# Substitutions in a minibinder against extracellular fatty acid-binding protein

The target is extracellular fatty acid-binding protein from chicken (Gallus gallus).

Target sequence: AATVPDRSEVAGKWYIVALASNTDFFLREKGKMKMVMARISFLGEDELEVSYAAPSPKGCRKWETTFKKTSDDGELYYSEEAEKTVEVLDTDYKSYAVIFATRVKDGRTLHMMRLYSRSREVSPTAMAIFRKLARERNYTDEMVAVLPSQEECSVDEV

Starting binder: MKDVDEIAKEIKEFADNDPLAYQRIDEKLDKIPSIEILDKLIERFKRENENKIANLVKQFKESLQ

Co-folded model of the target and the binder:
Amino acid sequence: AATVPDRSEVAGKWYIVALASNTDFFLREKGKMKMVMARISFLGEDELEVSYAAPSPKGCRKWETTFKKTSDDGELYYSEEAEKTVEVLDTDYKSYAVIFATRVKDGRTLHMMRLYSRSREVSPTAMAIFRKLARERNYTDEMVAVLPSQEECSVDEV
Amino acid sequence: MKDVDEIAKEIKEFADNDPLAYQRIDEKLDKIPSIEILDKLIERFKRENENKIANLVKQFKESLQ
Repeated sequence: AATVPDRSEVAGKWYIVALASNTDFFLREKGKMKMVMARISFLGEDELEVSYAAPSPKGCRKWETTFKKTSDDGELYYSEEAEKTVEVLDTDYKSYAVIFATRVKDGRTLHMMRLYSRSREVSPTAMAIFRKLARERNYTDEMVAVLPSQEECSVDEV
Repeated sequence: MKDVDEIAKEIKEFADNDPLAYQRIDEKLDKIPSIEILDKLIERFKRENENKIANLVKQFKESLQ
């Protein structure tokens, strides 16, 4: 069965409003991170591009990553350039998605979770789902960061 | 000041930590004292096929002007 929902339910603007990670980098730096705008665009049947925009003290920083759907189903995506696998853990296809990502670096598996929201004001229900799924994957409360909003950076606006 | 090779290595290691580390790259670039060194870093990262990092350094450079 197709596990990728309708393109209109995935494509377009999202905000990354929370993260969970156990890396030393994240634990040290999480208090400085801000909400990230992401836009998902399909490049073909099995390929999508995620464009990101994030505020920094001197302006907006923008980057992009291309993902290809794996042969297993539409829940798993892979980026060769980032050597990263991404899985959708939960979504209502309309307001939020919980994403789990893994990367192998120097023989060690690194992973994180991200809460995507259509709105900058994420619902308490979506946040509760995110925290529950993070606990199930052994992230402690200190390993979670809610990302504050700041000056809006947009991949689409001038 | 460290040489360009050491600076490039530190930037790459920082950028490789976390998918969203790119939003924090300015904190590594803020310590670089000159446009000349930024230009050398951009060319080096392009040569190494680190085009995302090269573009982020370019964005930082443009924000100084």

All structures and outcomes here are computed, so each verdict is a prediction about the interface rather than a measured affinity.

## D16Y

D16Y, in binder helix 1, leaves predicted affinity about the same. Tyrosine gives up a salt bridge to target Arg103, but hydrogen-bonds to the Lys105 backbone and rests against Lys105, Arg108 and Leu110. The gains and losses may cancel, and the starting design remains the baseline.

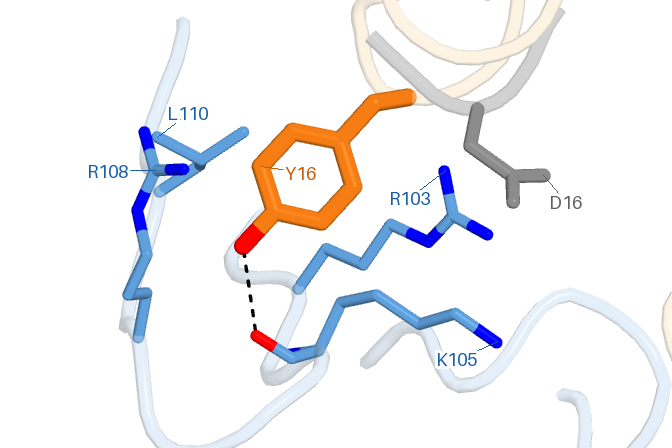
D16Y, with the old side chain in gray, the new one in orange, and target Arg103, Lys105, Arg108 and Leu110 in blue. Only one of the repeated predictions is pictured each time, with dashes for its possible hydrogen bonds; the description keeps to bonds found in a majority of the models.

## K52H

K52H, in helix 4, gives a poorer predicted binder and is dropped. Lysine forms a salt bridge with target Glu81 and a hydrogen bond to the Glu64 backbone. Histidine bonds only to the Glu81 backbone, suggesting that a shorter, mostly neutral side chain suits this acidic patch less well.

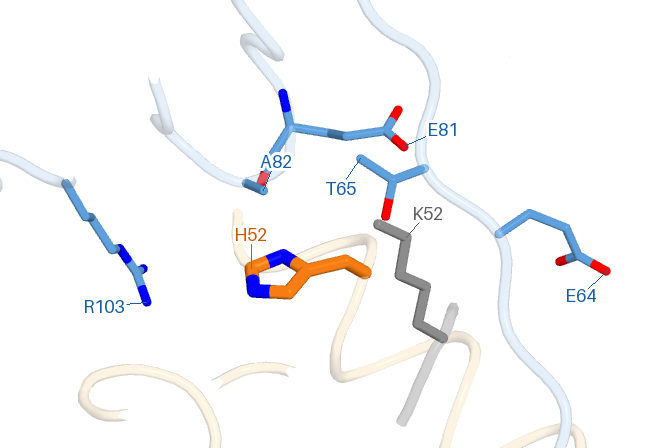
K52H beside target Glu64 and Glu81.

## F60N

F60N, also in helix 4, is predicted to be harmless, with no gain to carry forward. The phenylalanine ring lies against target Lys58, whereas asparagine only grazes Arg61. That aromatic contact appears dispensable.

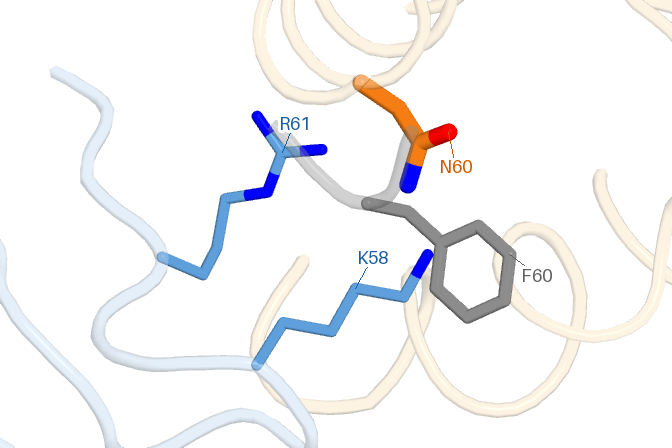
F60N with target Lys58 and Arg61.

## Y22F

With Y22F in helix 2, predicted affinity holds steady, and the baseline stays. Either ring sits against target Trp63, so the tyrosine hydroxyl seems to add little.

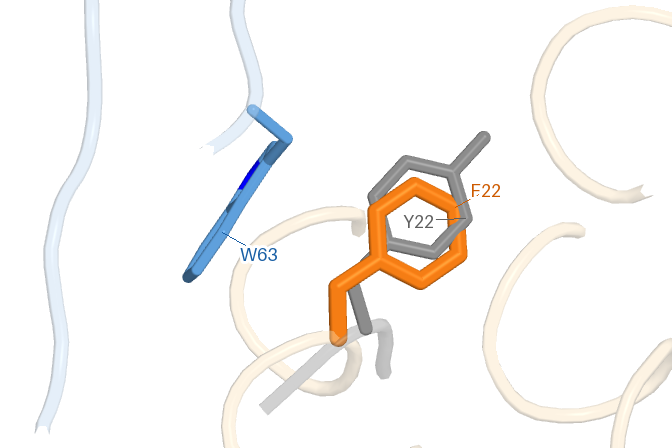
Y22F next to target Trp63.

## A21F

A21F, in helix 2, makes a better predicted binder and becomes the baseline. Alanine touches only target Phe25, while phenylalanine reaches Met33 as well. Covering more of this hydrophobic patch probably explains the gain, although salt bridges also change: binder Lys12 and Glu13 pair with target Asp106 and Arg28, and binder Asp16 loses its bridge to target Arg103.

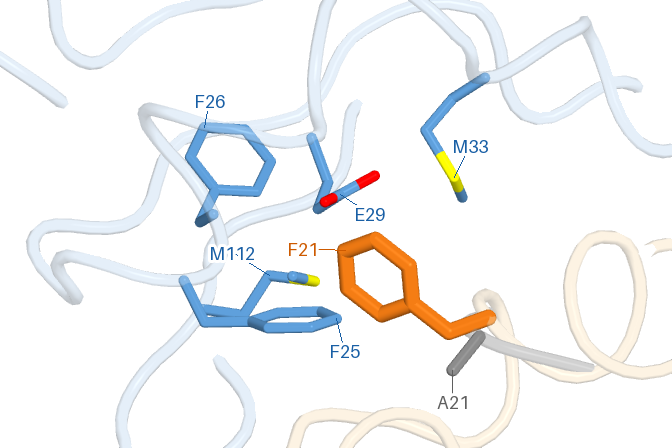
A21F among target Phe25, Phe26 and Met33.

## F14L

Predicted affinity falls sharply with F14L in helix 1, and the candidate is set aside. Phenylalanine spans target Phe25 and Glu29, but leucine keeps only Phe25. The binder also shifts, losing the backbone hydrogen bonds from its Ala15 and Asp16 to target Arg103. The penalty may owe more to that movement than to the smaller side chain itself.

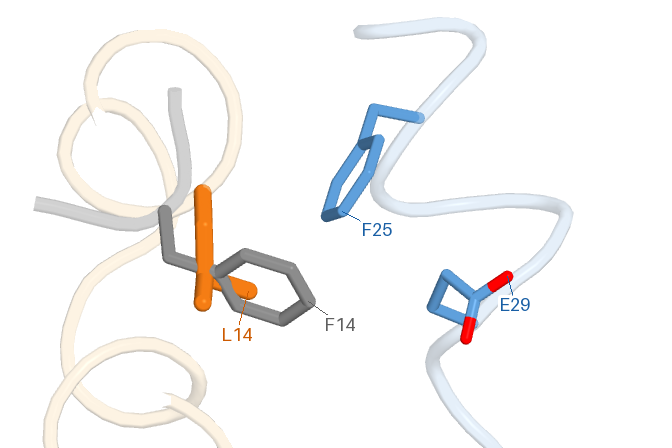
F14L facing target Phe25 and Glu29.

## D30Y

D30Y, in helix 2, is predicted to be helpful and joins A21F in the baseline. Aspartate touches target Pro57 and forms a salt bridge with Lys58, while tyrosine lies against both loop residues. A proline ring and a lysine's hydrocarbon stem offer nonpolar surface, which plausibly rewards an aromatic ring more than a charge.

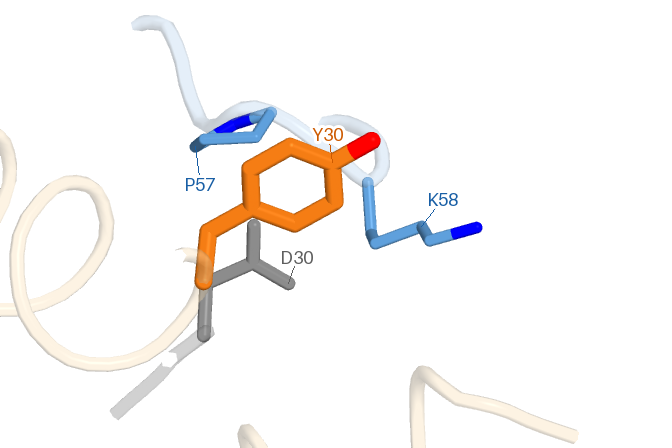
D30Y at target Pro57 and Lys58.

## F14L with Tyr30 present

On this baseline, F14L leaves predicted affinity essentially unchanged and is not adopted. Leucine again keeps target Phe25 and loses Glu29, but without the earlier shift of the binder. Perhaps binder Tyr30 steadies the complex from a distance. A substitution's cost can depend on the rest of the design.

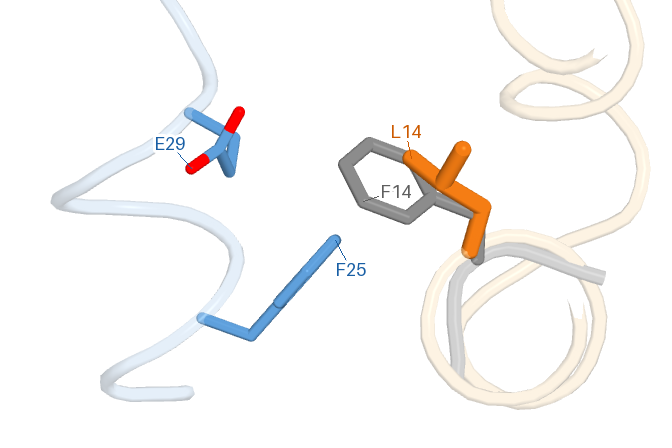
F14L in the Tyr30 binder, with target Phe25 and Glu29.

## N17M

N17M, in helix 1, is probably a poorer predicted binder, so asparagine stays. Methionine retains the contact with target Phe25 and adds Phe26, while binder Glu13 loses its salt bridge to target Arg28. These mixed changes offer no clear explanation.

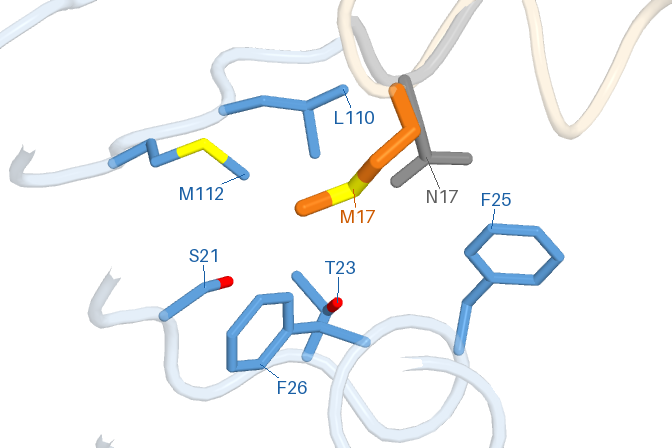
N17M near target Phe25 and Phe26.

## F21A

The reversion F21A is predicted to be harmful, and the baseline keeps Phe21. Here the ring nestles among target Phe25, Met33 and Met112, whereas alanine makes no lasting contact. This supports the idea that the patch needs hydrophobic bulk.

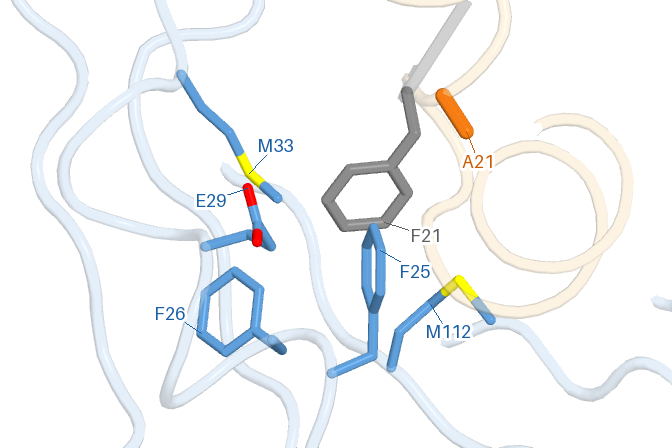
F21A with target Phe25, Met33 and Met112.

## L56A

L56A, in helix 4, yields a far poorer predicted binder and is discarded. The binder's backbone hydrogen bond to target Arg61 survives, but leucine's side-chain contact with that arginine disappears. The hydrogen bond apparently cannot make up for the lost nonpolar packing.

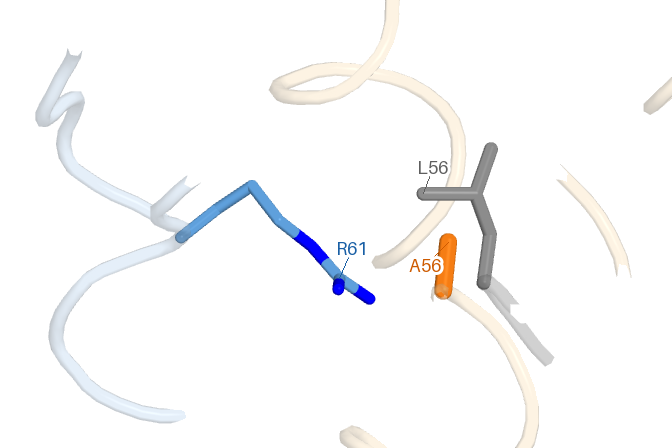
L56A beside target Arg61.

## E27S

E27S, in helix 2, is predicted to be very harmful and is not kept. Glutamate leans on target Pro57, which serine hardly reaches. Farther away, binder Asp18 loses its salt bridges to target Lys84 and Arg114 and its contact with Met112. The local change looks too small for such a penalty, so these indirect losses may contribute.

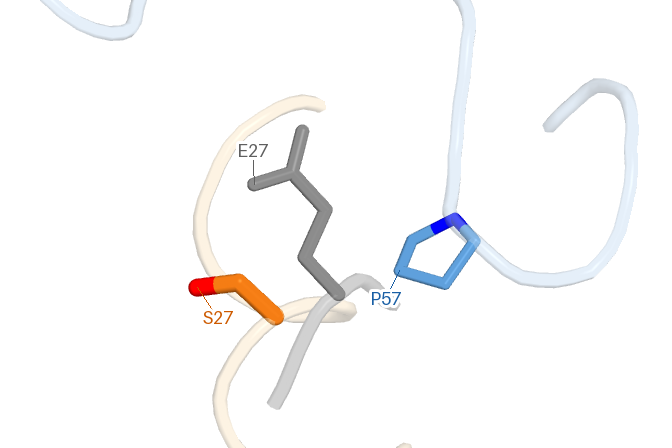
E27S next to target Pro57.

## L20E

Predicted affinity falls steeply with L20E in helix 2, so the baseline stands. Leucine fits against Leu19, Val36 and Arg114 on the target's strands. With glutamate, the binder cannot be placed reliably, leaving no new contacts to interpret. The likely problem is burying a charge in largely hydrophobic surroundings, even with an arginine nearby.

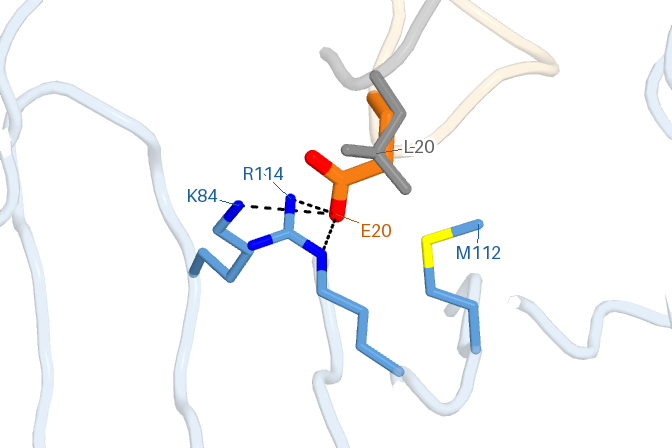
L20E, with the old binder overlaid on the new pose near target Lys84, Met112 and Arg114.

## P19I

P19I, at the start of helix 2, probably lowers predicted affinity and is left out. Proline contacts target Trp63, while isoleucine meets Tyr52 and hydrogen-bonds to Trp63 through its own backbone. Neighboring binder Leu20 loses touch with target Val36, hinting that the branched side chain disturbs the fit.

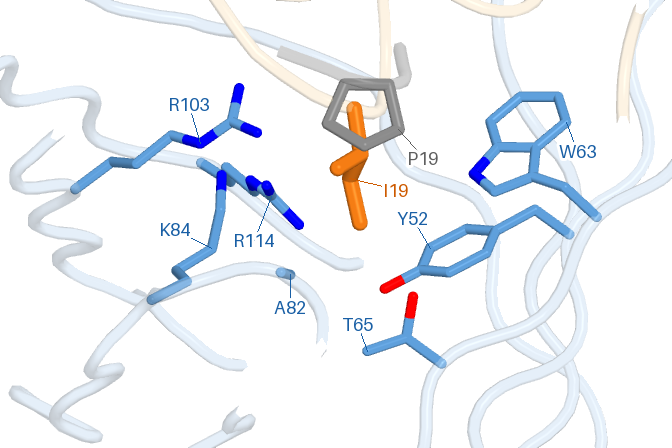
P19I among target Tyr52, Trp63 and Lys84.

## K52I

The K52I candidate is a much poorer predicted binder, and helix 4 keeps its lysine. In this baseline, lysine hydrogen-bonds to the backbone of target Glu81. Isoleucine replaces that bond with packing against Trp63 and Glu81. Taken with K52H, this suggests a preference for a long, positively charged side chain, though contacts in binder helix 1 change too.

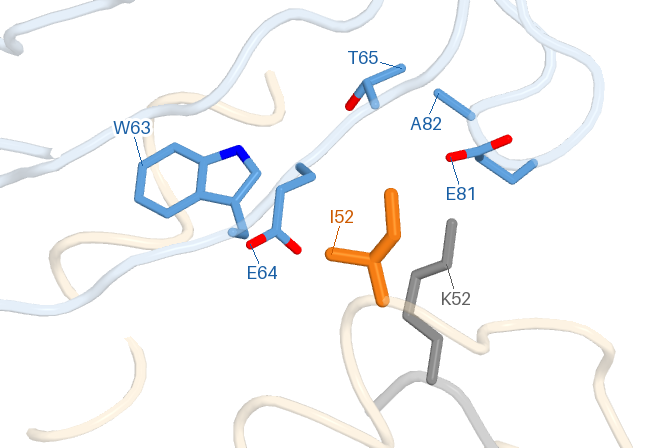
K52I with target Trp63, Glu64 and Glu81.

## P19D

Predicted affinity rises with P19D, which enters the baseline alongside A21F and D30Y. Aspartate preserves proline's contact with target Trp63, adds a hydrogen bond to it, and forms salt bridges with Lys84 and Arg114. The start of helix 2 thus faces a basic site, and the benefit likely comes from a matching charge that neither proline nor isoleucine supplies.

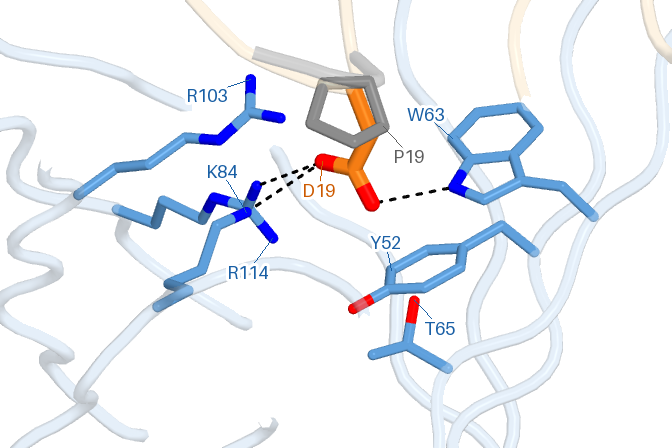
P19D facing target Trp63, Lys84 and Arg114.

## N17Y

N17Y makes no appreciable difference to predicted affinity and is not carried forward. Asparagine touches only target Phe25. Tyrosine also hydrogen-bonds to Ser21 and Thr23 and reaches Phe26, Leu110 and Met112. As with N17M, binder Glu13 loses its bridge to target Arg28, which may offset the added contacts.

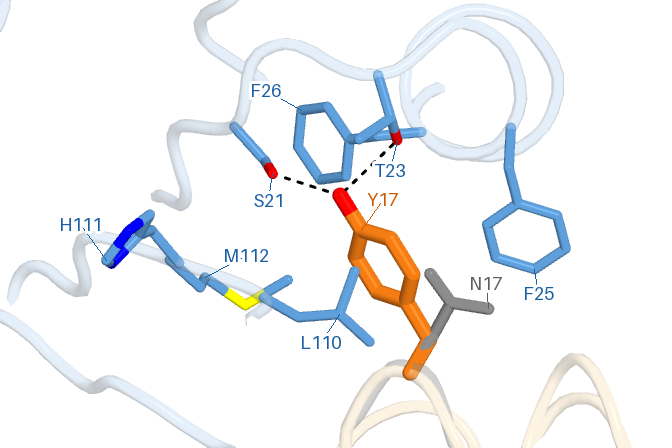
N17Y among target Ser21, Thr23, Phe25 and Phe26.

## F21S

F21S produces a poorer predicted binder, so phenylalanine remains. Its ring presses against target Phe25 and Met33, which the small, polar serine merely brushes. Like alanine, serine seems to leave the hydrophobic patch underfilled.

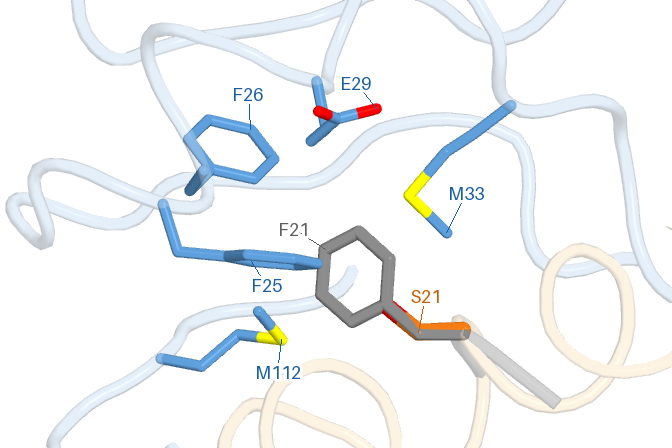
F21S beside target Phe25 and Met33.

## The design with P19D, A21F and D30Y

The best design overall carries these three substitutions, all in helix 2, and is a far better predicted binder than the start, with a confidently modelled interface.

Final binder: MKDVDEIAKEIKEFADNDDLFYQRIDEKLYKIPSIEILDKLIERFKRENENKIANLVKQFKESLQ

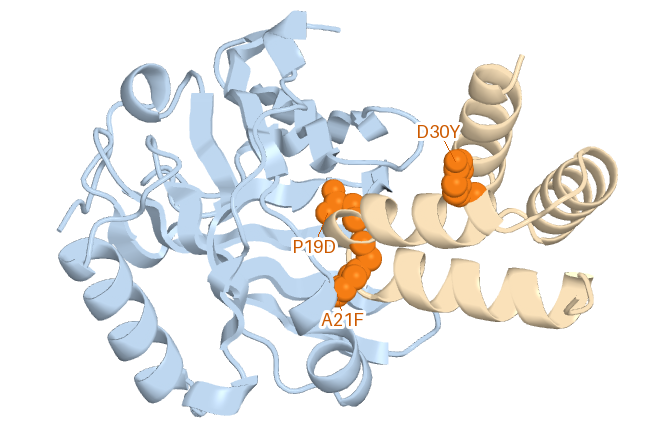
The final complex, with the target in pale blue, the binder in pale orange and the substituted side chains as orange spheres.

## What this target wants from a binder

The predictions favor a helix 2 that matches each patch it crosses. That means aspartate at binder position 19 for target Lys84 and Arg114, leucine at 20 for target Leu19 and Val36, a large hydrophobic ring at 21 for target Phe25 and Met33, and tyrosine at 30 for target Pro57 and Lys58. They also favor keeping binder Glu27, Lys52 and Leu56, although contacts only partly explain the first two.

Binder positions 16, 22 and 60 each tolerate the one substitution tried. Phenylalanine is the safer choice at 14, where leucine's effect depends on the background, and extra bulk at 17 brings no predicted gain despite touching more of the target.

The changes to avoid, according to the predictions, are a negative charge at binder position 20, small side chains at 21, 27 or 56, loss of the lysine at 52, and probably isoleucine at 19.